# Substitutions in a minibinder against a nucleotidyltransferase domain-containing protein

Our starting design was an 80-residue minibinder that laid its third and fourth helices against a helix, loop and strand of a nucleotidyltransferase domain-containing protein from Eubacteriales. All structures and binding outcomes here were computed, and none was measured.

Target sequence: MLNQDKHIYEVENIKKQIIRRYKPHKIILFGSLAKGVIKKNSDIDICIVKDTEDKRSLISDIYINIDSTCPFDVIVYTLKEWEDNIKDNTSFAYNIFEEGKLLYGRYC

Starting design: MSLEEELERLLDLLEKDPEEFQKEAEEVVRNIKDDEGKLIFVSDTLVERMRKVVGKEKEALKAVLKLVQEILKENKKKNQ

Structure prediction before any mutation:
Amino acid sequence: MLNQDKHIYEVENIKKQIIRRYKPHKIILFGSLAKGVIKKNSDIDICIVKDTEDKRSLISDIYINIDSTCPFDVIVYTLKEWEDNIKDNTSFAYNIFEEGKLLYGRYC
Amino acid sequence: MSLEEELERLLDLLEKDPEEFQKEAEEVVRNIKDDEGKLIFVSDTLVERMRKVVGKEKEALKAVLKLVQEILKENKKKNQ
């Protein structure tokens, strides 16, 4: 079985749906798939940079409306949160910024 | 039985019978519709499980989560 092809397809599928519905500032792939470590049980880890007044509601909406045949995780930062956190080398966002793969949008 | 214990029981049912999970979970959600704290607890719990499942289990979780979000939105309108 070609697990790499399945994950590559699903990442692109999730990306397209997120762009169409939410028009975020950035989408960044992180975690094991971004590092090139692809296994049967690899999670798809997605970071979205998008302004929102209610992160909990946005995350719920994403899980409700984004279709995928693979399990996936979503983390949301507002633009200001993202910009502030990537300056702090102890933050999780710094990790995503340094090790992730930009799928959509621009760095900075 | 606490909400936490009841939700744990229902989530154990999810893999075995997603349709029955959905029916029972929706009833629980309706019974707590006026309790924002409990609704948020349910929402967070369902989201955490959705990260781990696909297929029929995910569809059942989506249905319940959608109900929770609709109630939370309606409650915000009442408080405006």
């Amino acid at each position: 079985m070609l697990n790499q092809d399945k994950h590559i397809y699903e990442v692109e599928n999730i990306k397209k749906q997120i762009i169409r519905r939410y028009k975020p500032h950035k989408i960044i792939l992180f975690g094991s798939l971004a590092k090139g470590v692809i296994k049967k049980n690899s999670d798809i880890d997605i970071c979205i940079v998008k302004d929102t007044e209610d992160k909990r509601s946005l995350i719920s909406d994403i899980y409700i409306n984004i279709d995928s045949t693979c399990p996936f995780d979503v983390i949301v930062y507002t633009l200001k949160e993202w910009e502030d956190n990537i300056k702090d080398n102890t933050s999780f966002a710094y990790n995503i910024f340094e090790e992730g793969k930009l799928l959509y949008g621009r760095y900075c | 039985m606490s909400l936490e214990e009841e939700l744990e029981r229902l989530l154990d049912l999810l893999e075995k019978d997603p349709e029955e999970f959905q029916k029972e979970a929706e009833e629980v959600v309706r019974n707590i519709k006026d309790d924002e704290g409990k609704l948020i607890f349910v929402s967070d719990t369902l989201v955490e499980r959705m990260r781990k499942v696909v297929g029929k289990e995910k569809e059942a979780l989506k249905a319940v989560l959608k109900l929770v979000q609709e109630i939370l939105k309606e409650n915000k309108k009442k408080n405006q």

In the middle of the interface, binder Val47, Met50 and Arg51 gathered around target Tyr63, while binder Lys62 and Leu65 covered target Ile64. Salt bridges to target Asp54, Arg56 and Asp67 flanked this patch. Each mutant was made from, and compared with, the best design so far, which we call the parent.

## I40D/K76H

Binder Ile40, in helix 3, rested against target Arg56, and binder Lys76, in helix 4, paired with target Asp54. With both replaced, predicted affinity was about the same, and the parent stayed. Asp40 formed a salt bridge with Arg56, while His76 made no lasting contact, so one ion pair may have offset the loss of another.

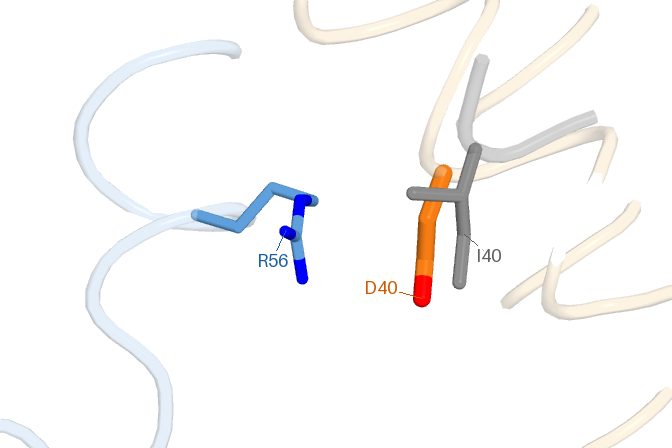
I40D beside target Arg56, with the old side chain gray, the new one orange and the target blue. Only one of the repeated predictions is pictured each time, with dashes for its possible hydrogen bonds; the text goes by what most predictions agree on, which may be fewer bonds.

## L65I/K66E

In binder helix 4, Leu65 lay against target Ser60 and Ile64, and Lys66 just grazed Ile64. Predicted affinity was far lower for this mutant, which could not be placed reliably on the target. Isoleucine branches close to the backbone and perhaps fitted poorly, though the charge reversal could also have contributed.

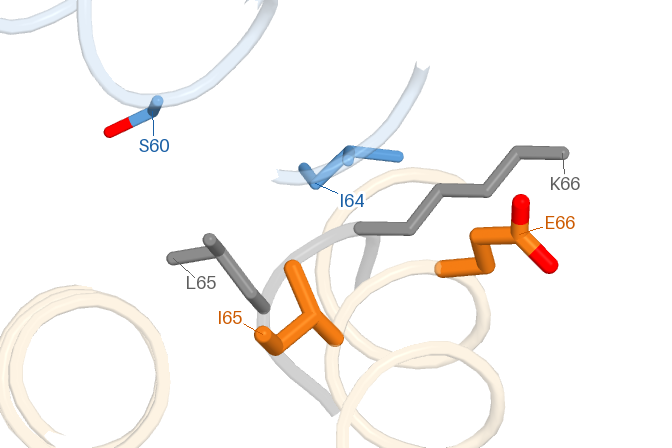
L65I/K66E with target Ser60 and Ile64.

## V47F/K52V

Over in helix 3, binder Val47 touched target Tyr63, and binder Lys52 brushed target Pro71. These substitutions were expected to reduce affinity sharply. No dependable pose emerged, so we can only suspect that phenylalanine was too large for the valine's space.

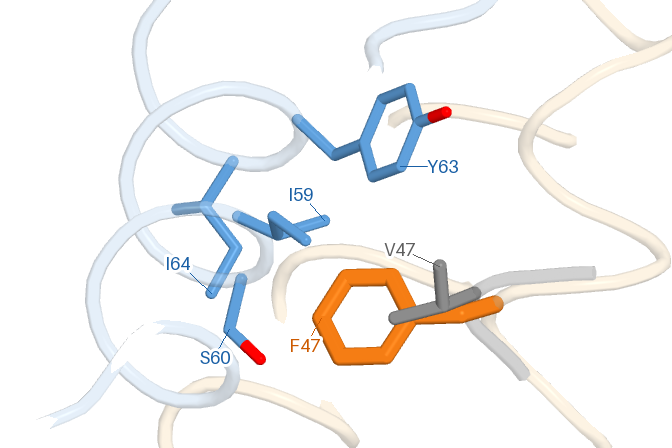
V47F among target Ile59, Ser60, Tyr63 and Ile64.

## D44A/L65S

Binder Asp44 formed a salt bridge with target Arg56, while Leu65 covered target Ser60 and Ile64. Shortening both left predicted affinity much lower and the binding geometry uncertain. The lost charge, the lost hydrophobic surface or both could have been responsible.

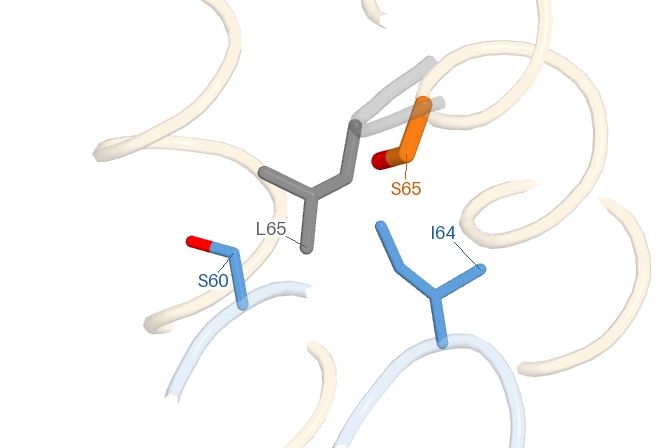
L65S facing target Ser60 and Ile64.

## L65S/K76T

Here the same serine replaced the leucine over target Ser60 and Ile64, and threonine replaced the lysine paired with target Asp54. Again, predicted affinity was far lower. Binder Ser65 touched only Ile64, Thr76 had no stable partner, and Gln69 lost its hydrogen bond to target Ser60, although Val47 now reached that serine. A small polar side chain probably could not fill the leucine's place.

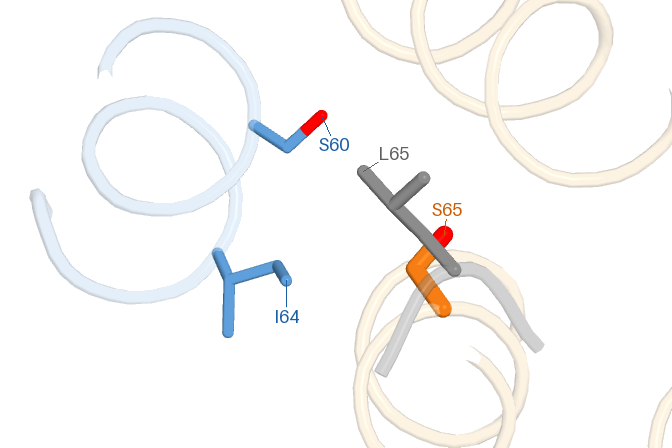
L65S near target Ser60 and Ile64.

## V54I/L65F

Binder Val54 sat in a loop against target Cys70 and Pro71. Enlarging it together with Leu65, the neighbor of target Ser60 and Ile64, was expected to reduce affinity greatly. The complex was poorly defined, which suggested that extra hydrophobic bulk could not stand in for shape.

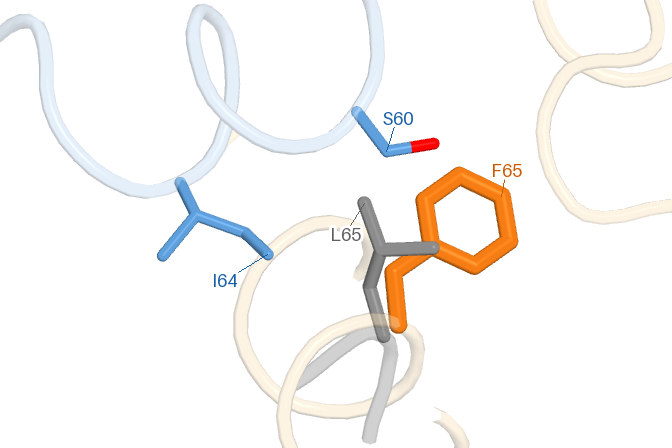
L65F overlaid on the parent's pose, with target Ser60 and Ile64.

## R51L/K62L

Binder Arg51 hydrogen-bonded to target Tyr63 and touched Asp73; binder Lys62 lay along target Ile64 and paired with Asp67. With leucine at both sites, predicted affinity was much lower. No convincing pose was found, plausibly because leucine can supply neither polar interaction.

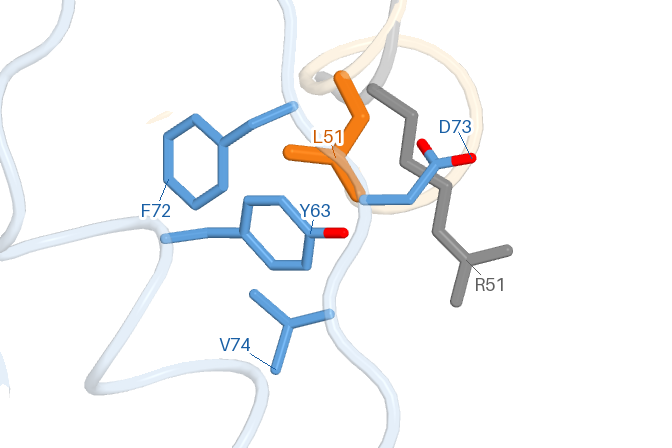
R51L overlaid on the parent's pose, with target Tyr63, Phe72, Asp73 and Val74.

## D44K/L65P

This mutant changed binder Asp44, the partner of target Arg56, and Leu65, which met target Ser60 and Ile64. A large reduction in affinity was expected, and the binder's placement was unreliable. Lysine may have repelled the arginine, and proline probably disturbed helix 4.

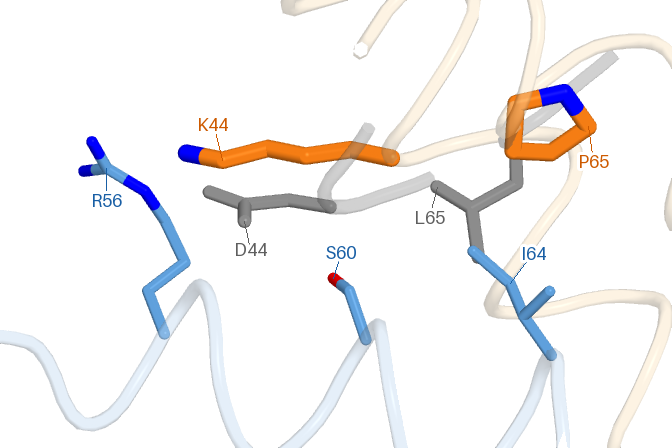
D44K/L65P with target Arg56, Ser60 and Ile64.

## K62Y/L65T

Binder Lys62 and Leu65 both contacted target Ile64, with the lysine also bridging to target Asp67. Their replacement gave far lower predicted affinity. We had no trustworthy contacts to inspect, but tyrosine lacks the positive charge and threonine offers less nonpolar surface, so either may have mattered.

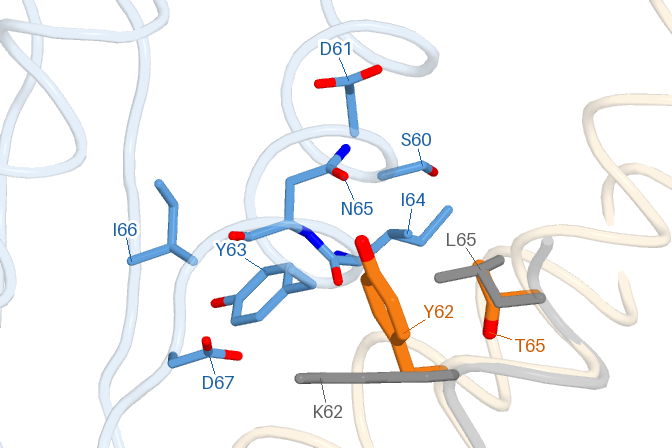
K62Y/L65T overlaid on the parent's pose, with target residues including Ser60, Ile64 and Asp67.

## D44P/M50K

In binder helix 3, Asp44 paired with target Arg56 and Met50 leaned on target Tyr63. Predicted affinity was much lower after these substitutions, with no well-defined pose. Proline likely strained the helix while removing a salt bridge, and lysine may have brought an unwelcome charge into the hydrophobic patch.

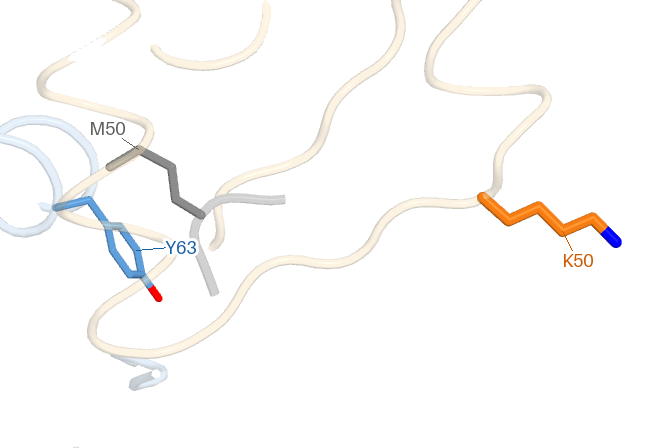
M50K overlaid on the parent's pose, beside target Tyr63.

## K73Q/K76G

Binder Lys73 had no consistent target contact, whereas Lys76 bridged to target Asp54. This pair of substitutions was expected to reduce affinity. Neither new residue engaged the target, and binder Gln69 let go of target Ser60. Glycine may have loosened helix 4, since the salt bridge had also disappeared in I40D/K76H without a net cost.

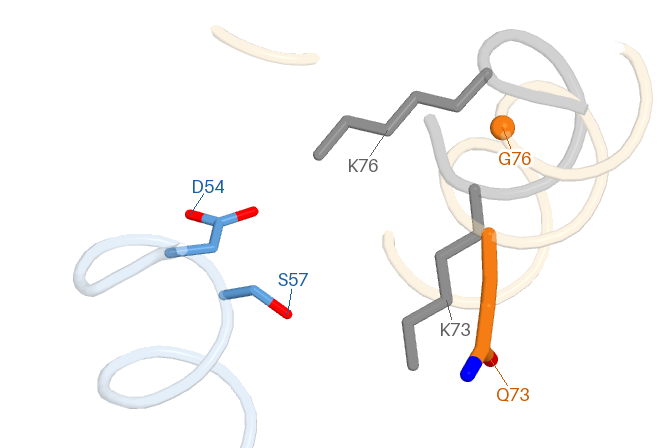
K73Q/K76G with target Asp54 and Ser57.

## I40S/M50V

Binder Ile40 and Met50 rested on target Arg56 and Tyr63, respectively. With both made smaller, predicted affinity was far lower. Ser40 hardly reached Arg56, although Val50 still met Tyr63. Binder Arg51 lost its hydrogen bond to Tyr63 and its contact with target Asp73, and Leu65 left target Ser60. New hydrogen bonds from binder Lys62 and Gln69 to the target backbone apparently did not compensate.

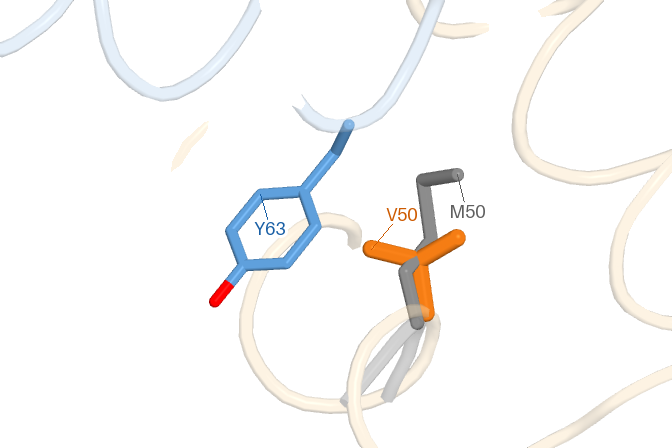
M50V beside target Tyr63.

## V47Q/K58R

Binder Val47 contacted target Tyr63, while binder Lys58 only skimmed target Tyr63, Ile66, Ser68 and Phe72. The mutant's predicted affinity was lower. Gln47 touched target Ser60 and Tyr63, and Arg58 settled on Phe72, but binder Arg51 lost its hydrogen bond to Tyr63. Putting a polar amide in this patch may have cost more than the added contacts returned.

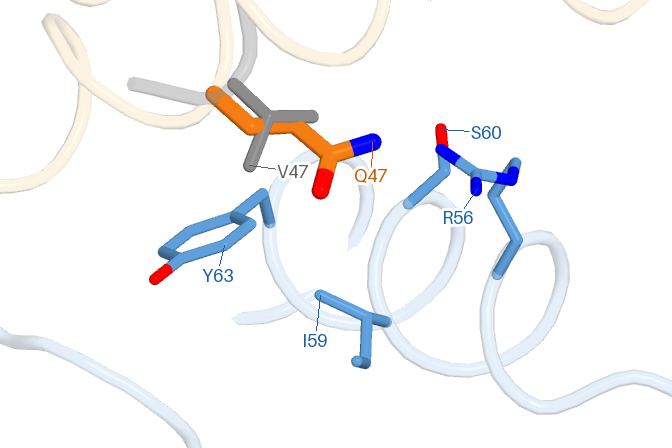
V47Q among target Arg56, Ile59, Ser60 and Tyr63.

## D44K/L65V

Lysine again replaced the aspartate facing target Arg56, now with valine replacing the leucine over target Ser60 and Ile64. The combination was expected to reduce affinity severely, and its pose was uncertain. Even without proline, charge repulsion or a shorter, branched side chain seemed enough to upset the interface.

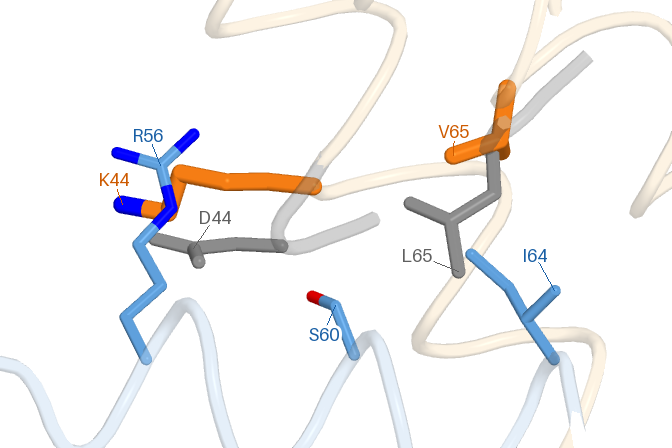
D44K/L65V with target Arg56, Ser60 and Ile64.

## R51K/K56P

Binder Arg51 hydrogen-bonded to target Tyr63 and lay against Asp73, while binder Lys56 made no regular target contact. Predicted affinity was higher, and this mutant became the parent. Lys51 still touched both target residues but traded the hydrogen bond for a salt bridge with Asp73. Pro56 stayed clear of the target and may have steadied the start of helix 4, where proline is often tolerated. Either substitution could explain the gain.

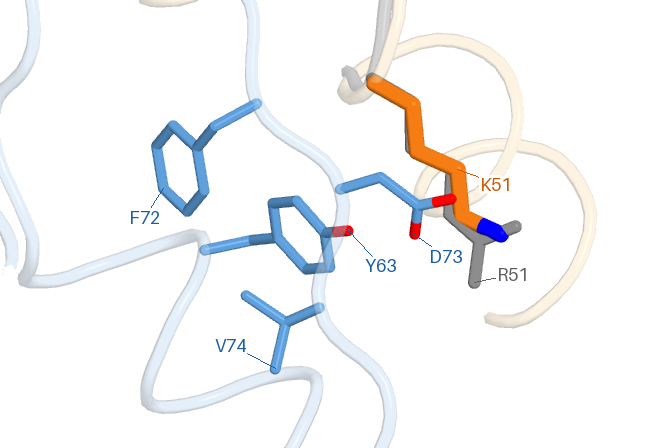
R51K with target Tyr63, Phe72, Asp73 and Val74.

## K51M/Q69V

In the new parent, Lys51 touched target Tyr63 and paired with Asp73, and Gln69 hydrogen-bonded to target Ser60. Making both binder residues nonpolar left predicted affinity far lower. There was no reliable pose, and the loss of one or both polar interactions was a likely cause.

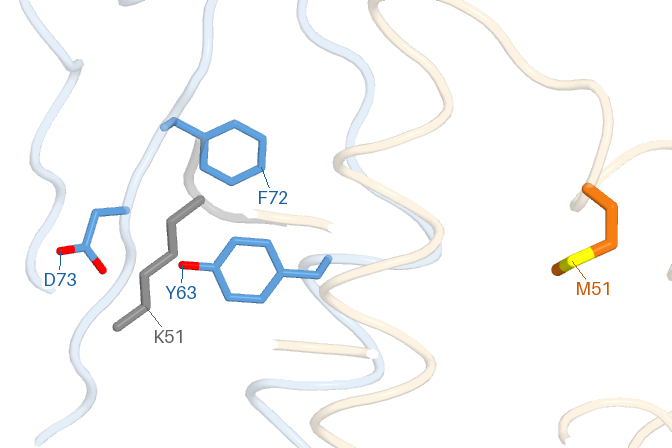
K51M overlaid on the parent's pose, with target Tyr63, Phe72 and Asp73.

## L14A/K66I

Binder Leu14, in helix 1, had no stable target contact, and Lys66 only brushed target Ile64. These substitutions were expected to enhance affinity, and both were carried forward. Binder Ile66 now sat against Ile64, and Val54 gained a contact with target Thr69. A broader hydrophobic patch was a plausible reason, although Ala14, still off the interface, might have acted indirectly.

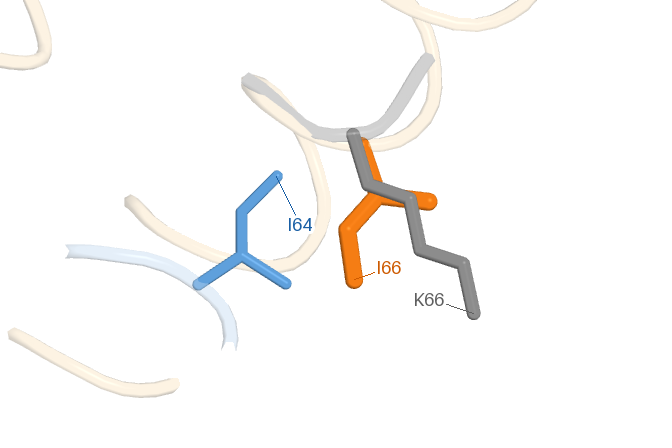
K66I beside target Ile64.

## M50Q/I66L

Binder Met50 lay on target Tyr63, and binder Ile66 on target Ile64. Despite the similar sizes of their replacements, predicted affinity was much lower. Gln50 kept the tyrosine contact, while Leu66 scarcely reached Ile64. These modest contact changes did not fully explain the drop; glutamine's polarity may have contributed.

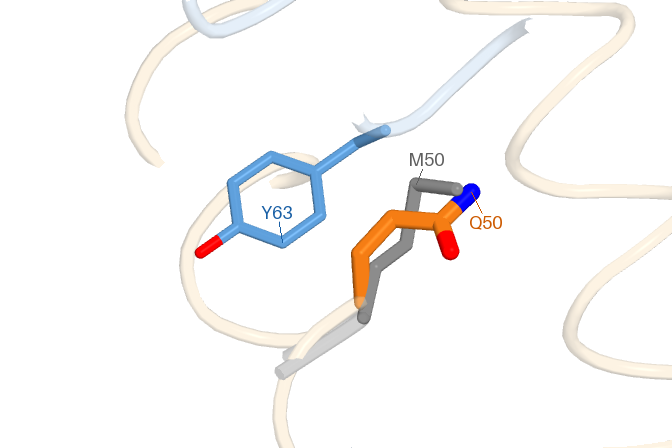
M50Q beside target Tyr63.

## I66K/Q69M

Binder Ile66 contacted target Ile64, and Gln69 touched target Ser60, by now without a hydrogen bond. Predicted affinity was essentially unchanged by these substitutions, so the parent was kept. Lys66 maintained the Ile64 contact, and Met69 reached target Ser57 as well as Ser60. Either isoleucine was dispensable here or methionine made up for its loss.

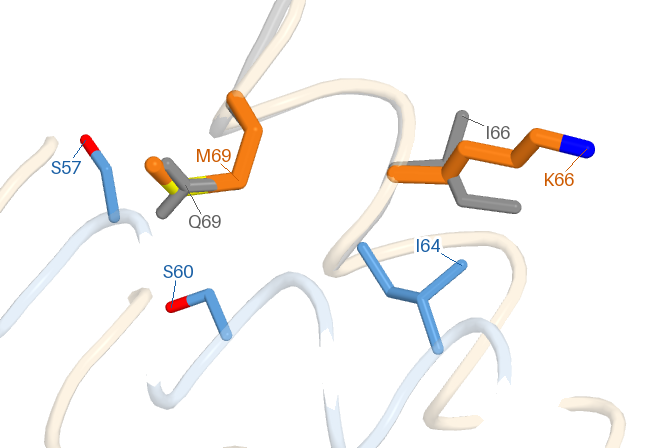
I66K/Q69M with target Ser57, Ser60 and Ile64.

## L14A/R51K/K56P/K66I

The best design combined R51K/K56P with L14A/K66I. Its predicted affinity was far higher than that of the starting design, and its interface was modelled with confidence.

Final design: MSLEEELERLLDLAEKDPEEFQKEAEEVVRNIKDDEGKLIFVSDTLVERMKKVVGPEKEALKAVLILVQEILKENKKKNQ

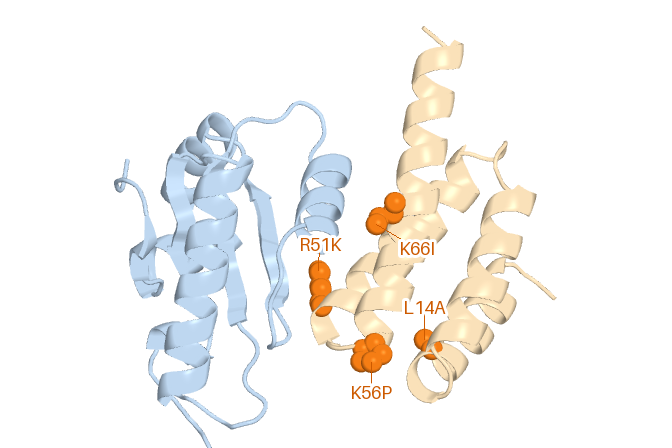
The final complex, with the target pale blue, the binder pale orange and the side chains of L14A/R51K/K56P/K66I as orange spheres.

So what did this target want from a binder? The predictions favored a closely fitted hydrophobic center, with binder Val47 and Met50 on target Tyr63, and binder Leu65 and Ile66 on target Ile64. Every mutant that replaced Leu65 had far lower predicted affinity, although each carried a second substitution.

Around that center, they favored complementary charges: binder Asp44 opposite target Arg56, Lys51 opposite target Asp73, and Lys62 opposite target Asp67. Binder Val54 added a nonpolar contact with the target's loop, while binder positions 40, 66, 69 and 76 accepted alternatives in particular pairings.

The predictions disfavored mutants that put bulkier or polar residues at binder positions 47, 50 and 65, shortened the latter two, or removed or reversed those three charges. Proline appeared in a favored mutant only at the start of a helix, away from the target, and was best avoided within the contacting helices.